# Nanobody against a PaaI family thioesterase: edits at the helix and loop face

The surface this nanobody covers is a mostly helical patch of the target, edged by two loops. It is largely small and nonpolar, built from alanines, leucines and glycines, with a few charged side chains among them. The target is a PaaI family thioesterase from Nevskiaceae, and the sequence used may be one domain of it. Both the structures and the effects of the edits described here come from computation, not from measurement.

Target sequence: MAELKLSAAEVQALIRGGLPAAAQHGVEIAQVTPHESRIRVPFHEGMLRPGGVISGPTLFAAADTAMYALVLARAGAQLMAVTSNMTINFLNKAAAGDVLGHARLLKFGRRLVVMDVALSTGAAPEVVVAHATGSYALPMA

Starting nanobody sequence: DVQLVESGGGLVQPGGSLRLSCAASESLASIEVMAWYRQGPGEQRELVAVIRNNGATYYADSVKGRFTISRDNAKNMVYLLMSNLRPEDTAVYYCNRIGEEPWGQGTQVTVSS

Predicted starting complex, target first:
Amino acid sequence: MAELKLSAAEVQALIRGGLPAAAQHGVEIAQVTPHESRIRVPFHEGMLRPGGVISGPTLFAAADTAMYALVLARAGAQLMAVTSNMTINFLNKAAAGDVLGHARLLKFGRRLVVMDVALSTGAAPEVVVAHATGSYALPMA
Amino acid sequence: DVQLVESGGGLVQPGGSLRLSCAASESLASIEVMAWYRQGPGEQRELVAVIRNNGATYYADSVKGRFTISRDNAKNMVYLLMSNLRPEDTAVYYCNRIGEEPWGQGTQVTVSS
Repeated sequence: MAELKLSAAEVQALIRGGLPAAAQHGVEIAQVTPHESRIRVPFHEGMLRPGGVISGPTLFAAADTAMYALVLARAGAQLMAVTSNMTINFLNKAAAGDVLGHARLLKFGRRLVVMDVALSTGAAPEVVVAHATGSYALPMA
Repeated sequence: DVQLVESGGGLVQPGGSLRLSCAASESLASIEVMAWYRQGPGEQRELVAVIRNNGATYYADSVKGRFTISRDNAKNMVYLLMSNLRPEDTAVYYCNRIGEEPWGQGTQVTVSS
């Protein structure tokens, strides 16, 4: 059976403790399961690009955070796990609002964890504005 | 393999203060993240505070502003300074490397008139 090593609260503490911007902006780990994570990045004006939409770099960072949360939840406090790759497709205009990330586990390997992330905003949570695939490398045991 | 021994608990009146200690059997400097948890009567163990090697901290909302976590790597010690204690802070307190088994025996804190 797949097991969860850390709760959402524990993952949130690790992420906020290691990433000052996540702490400053109140990044929330809303849920973790053995196969999924859900994060919320509360809206702040720094997330916008000219034109008043959520910037690509903001969406990319949220996707990365959602994957990292899932890695920590499954692997424990392996803080040196690093992004190996991530590809993002921007699908729809991202209206101002909280950014919601939903990561799903595709493969939990010994050294590589493969995931995808659907991103949306709080104004229309059902509309996927960006989708990423990517992987994290785990340190050798 | 890291042994963590909690101490410093006791009976204290509401509004009082107490400092908990956690002694590590191995070099604390090699452990990036240390935490305090607590478990009240009939409750699940909950995260209270976190400290990293670089001094960065995190606190649960219920204790923020009242508790201070610190670490002294040279002495292999982690501390939790608890101030303005309330009856709801009554619990067994544990230190741990976030989510790692086994847990120590913990140290009892009782806040009562």

On the target, the helical part of the site is A9, E10, A13, L14, R16, G17 and G18; the loops supply K5, L6, A77 and L79. In the starting model, the binder's CDR1 residues E32 and V33 lie against L79, and V33 also reaches L14. In CDR2, R52 hydrogen-bonds to the backbone of L14 and G17 and lies along G17 and G18, while Y58 covers A13. I98 in CDR3 sits against E10 and L14. Two framework residues, Y37 and L47, also meet E10, Y37 with a hydrogen bond.

Each step below edits the incumbent, the best design so far by prediction.

## R52→S + Y58→W

This step changes two CDR2 residues of the starting design, R52→S + Y58→W. The pair is expected to weaken binding. R52 held the L14 to G18 stretch and Y58 covered A13, but the model does not settle on a placement for either replacement. Serine may give up arginine's hydrogen bonds without offering a nonpolar surface in exchange. The two edits are not separated, and the starting design stays the incumbent.

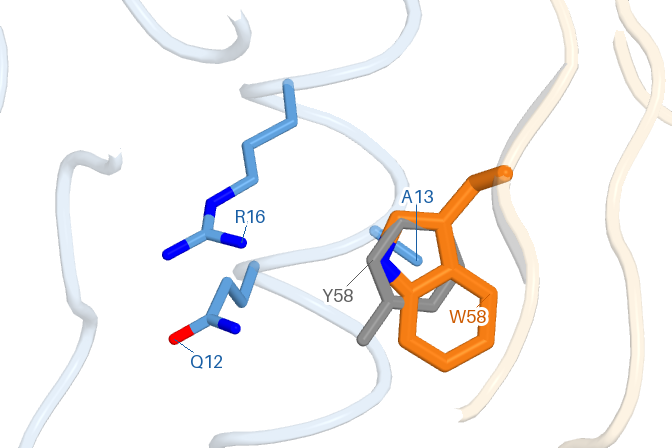
Y58→W modelled onto the earlier pose, near target residues Q12, A13 and R16; the old side chain is gray, the new one orange and the target's residues blue. Dashes in these pictures mark polar contacts in a single prediction; some don't hold up in repeat predictions, and the text doesn't count them.

## R52→V + Y58→V

The same two CDR2 positions change again, now as R52→V + Y58→V. Taken as a pair, these edits appear to favor binding strongly. V52 loses R52's hydrogen bonds and its place along G17 and G18, and only grazes L79. V58 keeps Y58's contact with A13 and adds R16. A likely reason is that small nonpolar side chains suit this alanine- and leucine-rich surface, though the pair does not show which valine matters more. Both are carried forward in the new incumbent.

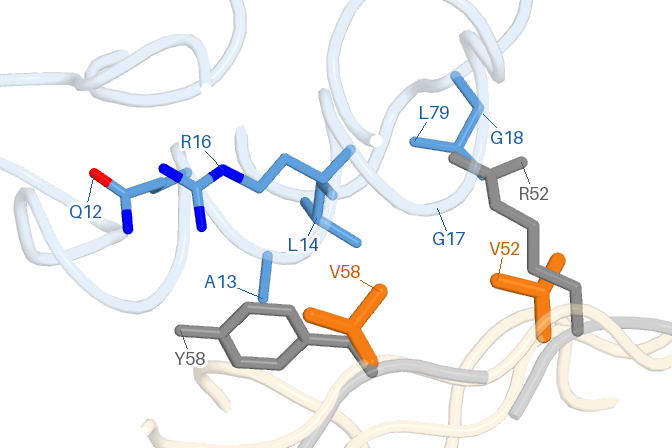
Y58→V and R52→V beside target residues A13, L14, R16, G17, G18 and L79.

## V50→P + V52→L

Two CDR2 edits come together here, V50→P + V52→L. If the pair is tested, it should come out about level with the incumbent. P50 keeps V50's contact with A13, and L52 lies firmly against L79, which V52 only grazed. In CDR1, E32 gains L79 and V33 gains A77. The added contacts bring no predicted gain, and the contacts themselves don't say why. The incumbent keeps V50 and V52.

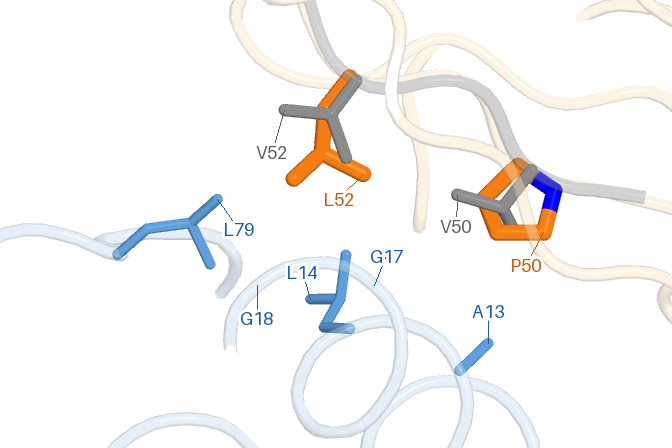
V52→L and V50→P, with target residues A13, L14, G17, G18 and L79.

## V33→G + G99→L

One edit falls in CDR1 and one in CDR3: V33→G + G99→L. According to the prediction, the pair makes the binder much worse at holding the target. V33 sat against L14, while G99 brushed K5, L6 and E10; neither new residue has a placement the model trusts. Glycine has no side chain to cover L14, which may be part of the loss, but the added bulk of L99 could matter too. The incumbent is unchanged.

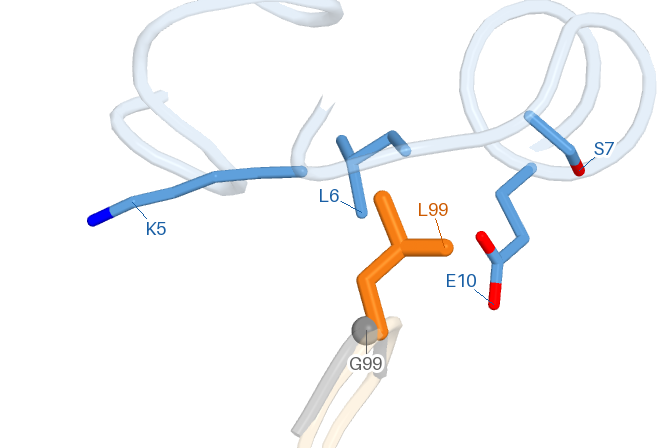
G99→L modelled onto the earlier pose, near target residues K5, L6, S7 and E10.

## V52→F + E100→K

This step joins a CDR2 edit to a CDR3 edit, V52→F + E100→K. The double variant binds the target better than the incumbent, probably. V52 only grazed L79, whereas F52 lies against L14, G17, G18 and L79. Its larger nonpolar side chain plausibly covers more of this surface. Neither E100 nor K100 holds a steady contact with the target, so the share owed to K100 is unknown. V50 loses its contact with A13. F52 and K100 both enter the new incumbent.

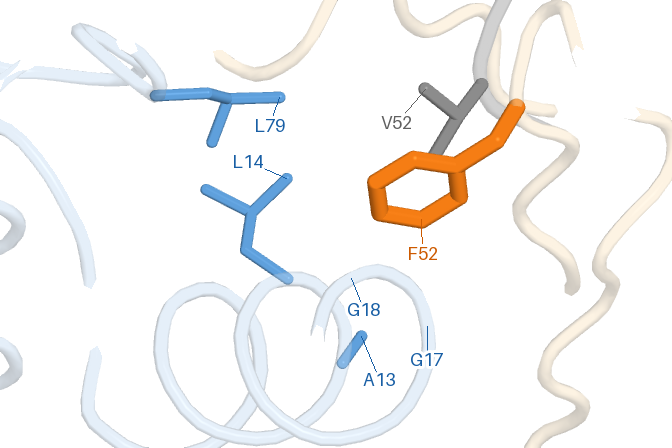
V52→F among target residues A13, L14, G17, G18 and L79.

## A56→W + G99→E

A56 in CDR2 and G99 in CDR3 change together, as A56→W + G99→E. The pair is expected to weaken binding by a wide margin. Before the change, A56 lightly touched G17 and G99 lightly touched E10. The model cannot place W56 or E99 with confidence. A second negative charge close to the target's E10 may be unfavorable, but the large W56 could be just as much to blame. The incumbent stays.

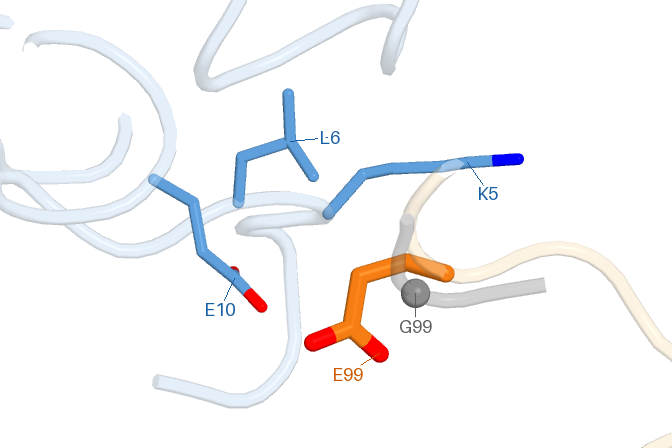
G99→E near target residues K5, L6 and E10.

## V58→D

A single CDR2 edit is made, V58→D. Taken on its own, V58→D appears to disfavor binding. D58 still meets A13 and R16, the same two residues as V58, so the number of partners does not explain the drop. A probable reason is that a charged side chain is a poor match for nonpolar A13, and the nearby positive R16 does not seem to make up for it. Elsewhere V50 regains A13 and I98 loses E10. V58 remains in the incumbent.

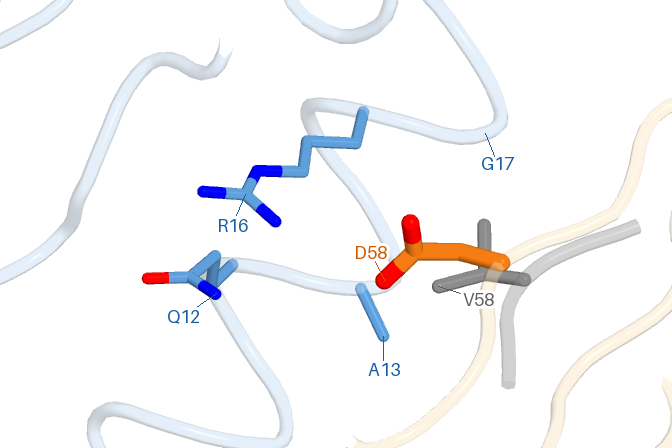
V58→D beside target residues Q12, A13, R16 and G17.

## F52→I

Again one CDR2 residue changes, F52→I. If F52→I is tested, it should come out behind the incumbent. I52 keeps the contacts with G17 and L79 but loses those with L14 and G18. Isoleucine is nonpolar too, but smaller than phenylalanine, and it probably covers too little of the patch. Because nothing else is edited, this step isolates the preference for F52 over isoleucine, and F52 stays.

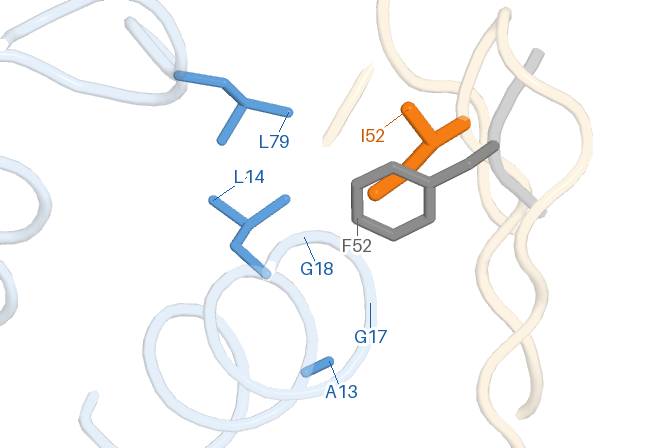
F52→I with target residues A13, L14, G17, G18 and L79.

## G99→N

The edit is in CDR3, G99→N. According to the prediction, it makes the binder no better or worse at holding the target. The side chain of N99 hydrogen-bonds to the backbone of K5, where G99 only brushed E10. Meanwhile I98 lets go of E10 and picks up L6 and A77. The new hydrogen bond may simply be offset by that rearrangement. The incumbent keeps G99.

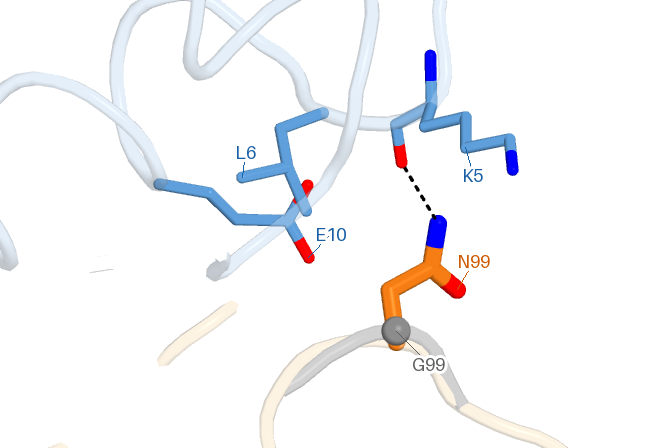
G99→N near target residues K5, L6 and E10.

## F52→R

Position 52 in CDR2 is edited alone, F52→R, which restores the arginine of the starting design. The F52→R variant binds the target far worse than the incumbent, probably. F52 rests on L14, G17, G18 and L79; no reliable placement emerges for R52. A charged side chain likely fits poorly where a large nonpolar one covers two leucines. The incumbent still carries F52.

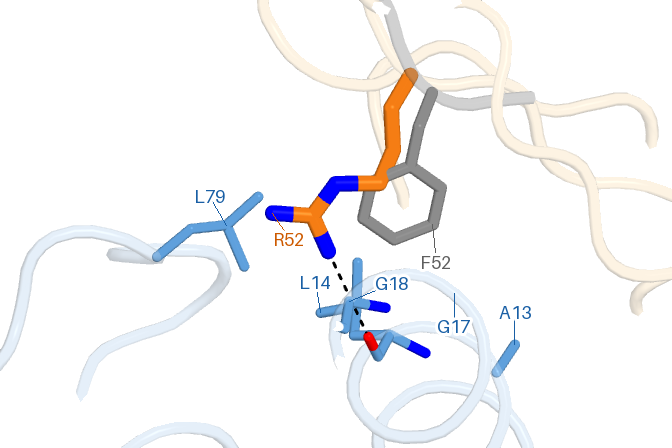
F52→R, with target residues A13, L14, G17, G18 and L79.

## F52→R + V58→F

Arginine at position 52 is now joined by a second CDR2 edit, giving F52→R + V58→F. The pair is expected to weaken binding severely. F52 loses its nonpolar cover over L14 and L79, and V58 its contacts with A13 and R16, with no dependable placement for what replaces them. F52→R alone is already predicted to be very costly, so F58 at least does not rescue it; its own effect stays hidden. No change to the incumbent.

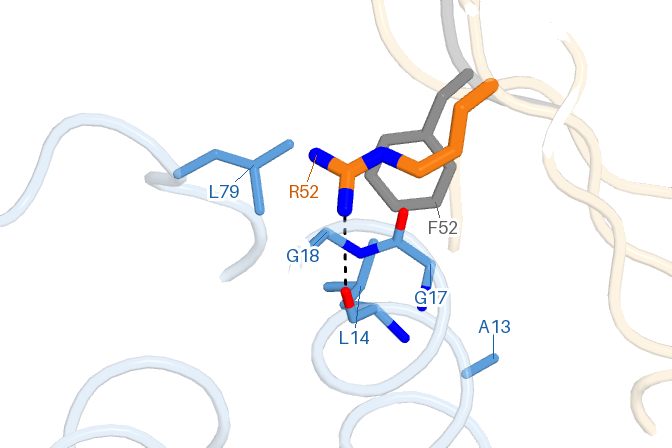
F52→R in the double variant, beside target residues A13, L14, G17, G18 and L79.

## F52→K + G99→M

A CDR2 edit and a CDR3 edit are combined, F52→K + G99→M. Taken together, they appear to disfavor binding strongly. The model is unsure where K52 and M99 go, so the contacts of F52 with L14, G17, G18 and L79 cannot be assumed to survive. Lysine, like arginine, puts a positive charge where a nonpolar ring sat, a likely handicap. What M99 adds or costs cannot be told apart from this. The incumbent stands.

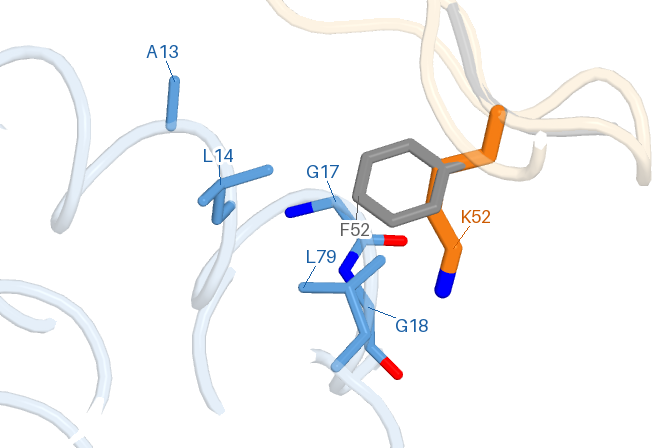
F52→K modelled onto the earlier pose, near target residues A13, L14, G17, G18 and L79.

## E32→T + F52→E

Here CDR1 and CDR2 each take one edit, E32→T + F52→E. If the pair is tested, it should come out far behind the incumbent. E32 only skimmed L79, while F52 was in close contact with L14, G17, G18 and L79. The model offers no firm position for T32 or E52. A negative charge probably suits the two leucines no better than a positive one, although T32 may contribute. E32 and F52 are retained.

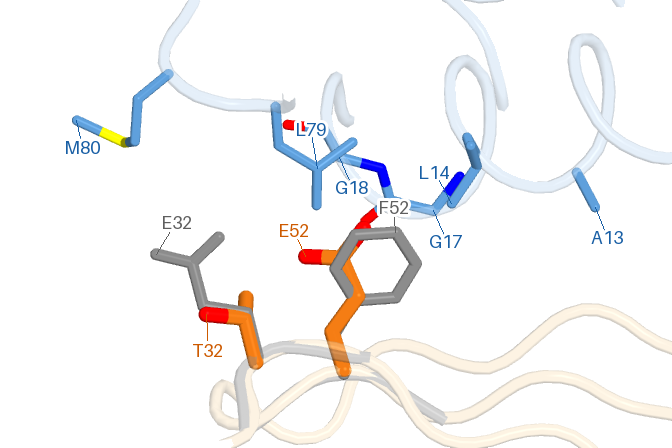
F52→E and E32→T modelled onto the earlier pose, near target residues A13, L14, G17, G18, L79 and M80.

## E32→S + V58→T

The edits are one in CDR1 and one in CDR2, E32→S + V58→T. According to the prediction, the pair makes the binder much worse at holding the target. S32 touches L79 as lightly as E32 did. T58 keeps R16 but loses A13, perhaps because threonine is more polar than valine. That single lost contact seems small beside so large a drop, and the two edits are not separated. The incumbent is kept.

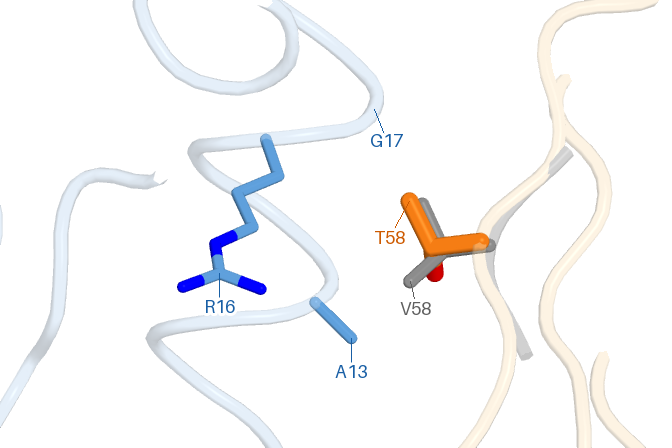
V58→T with target residues A13, R16 and G17.

## A56→L + I98→N

One CDR2 edit and one CDR3 edit are paired, A56→L + I98→N. The double variant binds the target far worse than the incumbent, probably. I98 lay against E10 and L14, and A56 barely met G17; the positions of N98 and L56 are both uncertain. Replacing nonpolar isoleucine with polar asparagine likely gives up a good match to L14, but L56 might also do harm. A56 and I98 stay in place.

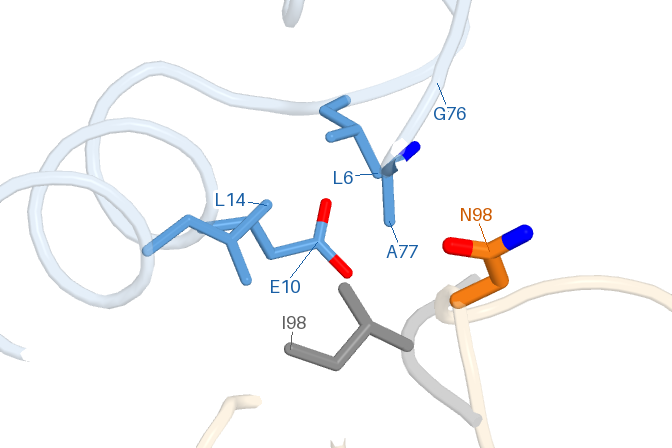
I98→N modelled onto the earlier pose, near target residues L6, E10, L14, G76 and A77.

## V50→K + F52→L

Both edits lie in CDR2, V50→K + F52→L. The pair is expected to weaken binding greatly. V50 only lightly met A13, and F52 spanned L14 to G18 as well as L79. Neither K50 nor L52 is placed with confidence. A positive charge facing A13 is a plausible burden, while L52 also gives up phenylalanine's larger surface; the step cannot divide the blame. The incumbent holds.

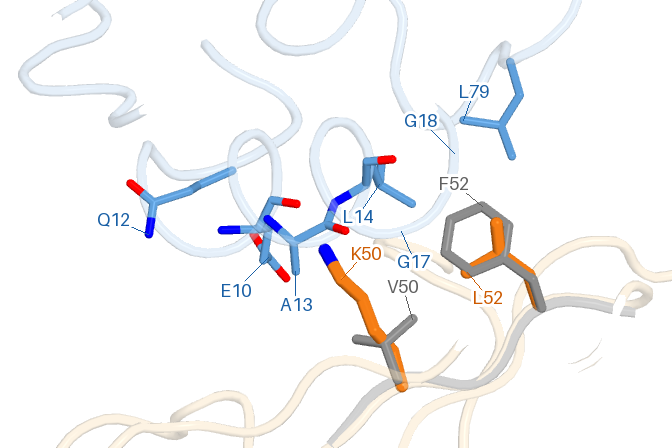
F52→L and V50→K modelled onto the earlier pose, near target residues E10, A13, L14, G17, G18 and L79.

## E101→R

This CDR3 edit stands alone, E101→R. Taken on its own, E101→R appears to favor binding. Neither E101 nor R101 has a steady contact with the target, and the one listed change is that V50 again lies against A13. The edit swaps a negative charge for a positive one, but the contacts do not show how that would help. R101 joins F52, V58 and K100 in the new incumbent.

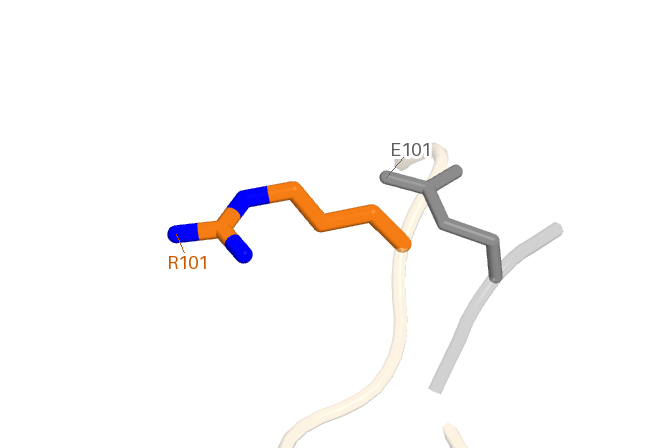
E101→R in CDR3, with no target residue close enough to be drawn.

## V33→M

The edit is in CDR1, V33→M. If V33→M is tested, it should come out far behind the incumbent. M33 keeps L14 and even gains L79, but V50 loses A13 and F52 loses G18. The longer side chain may disturb its CDR2 neighbors, so a contact gained at one position is no guarantee of a better interface. V33 stays.

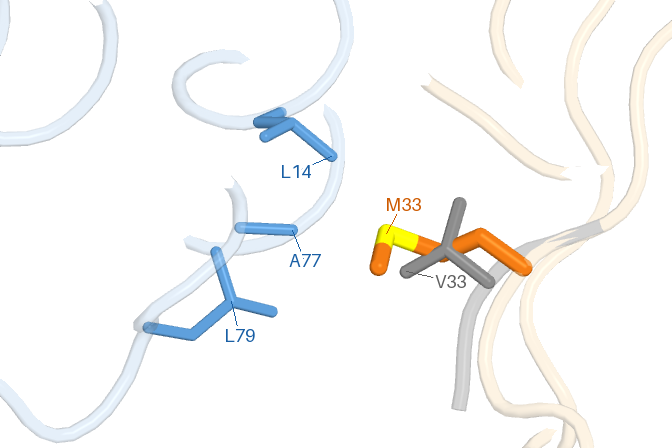
V33→M beside target residues L14, A77 and L79.

## The resulting design

The incumbent after the last step is the overall best: the starting nanobody with R52→F, Y58→V, E100→K and E101→R. It is predicted to bind far better than the start, and its modelled interface is confident.

Final nanobody sequence: DVQLVESGGGLVQPGGSLRLSCAASESLASIEVMAWYRQGPGEQRELVAVIFNNGATVYADSVKGRFTISRDNAKNMVYLLMSNLRPEDTAVYYCNRIGKRPWGQGTQVTVSS

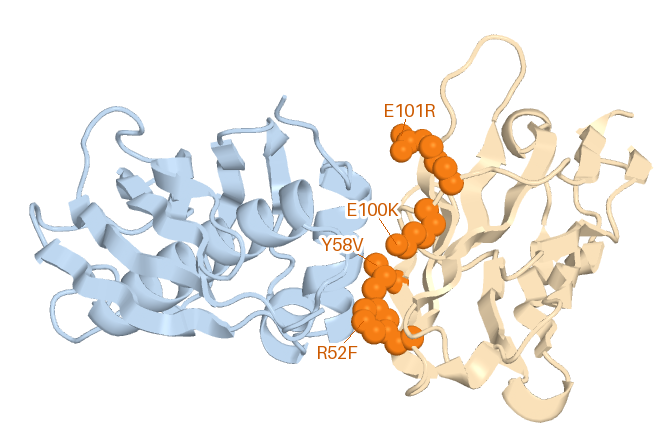
The whole final complex, target pale blue and binder pale orange, with the side chains that differ from the start shown as orange spheres.

## What this target wants from a binder

The predictions favor a nonpolar CDR2 laid over the target's helix. Position 52 matters most clearly: a large aromatic side chain, F52, covers L14, G17, G18 and L79. Isoleucine alone is predicted to be worse and arginine alone far worse; lysine and glutamate also fare badly, though only in pairs. Position 58 favors a compact nonpolar residue, V58, against A13 and R16. Aspartate there is predicted to cost binding, while threonine, phenylalanine and tryptophan were tried only alongside other edits.

V33 should stay small but not vanish: methionine is predicted to be much worse, and glycine does poorly in a pair. I98 supplies nonpolar contact near E10 and L14, and its one polar replacement, also in a pair, fares badly. V50 tolerates proline when L52 comes with it, while lysine there appears only in a losing pair. G99 accepts asparagine without gain; its larger or negatively charged replacements all sit in poor pairs, so caution there is sensible but unproven. The same doubt covers bulk at A56 and changes at E32. Y37 and L47 hold E10 from the framework and were never varied.

At the edge of CDR3, positive charge looks favorable. R101 is predicted to help by itself, and K100 arrived with F52, so its share is open. Neither touches the target steadily, which leaves the reason unknown. In short, the predictions favor filling the leucine and glycine patch with an aromatic ring, keeping its neighbors compact and nonpolar, and keeping charge out of the center.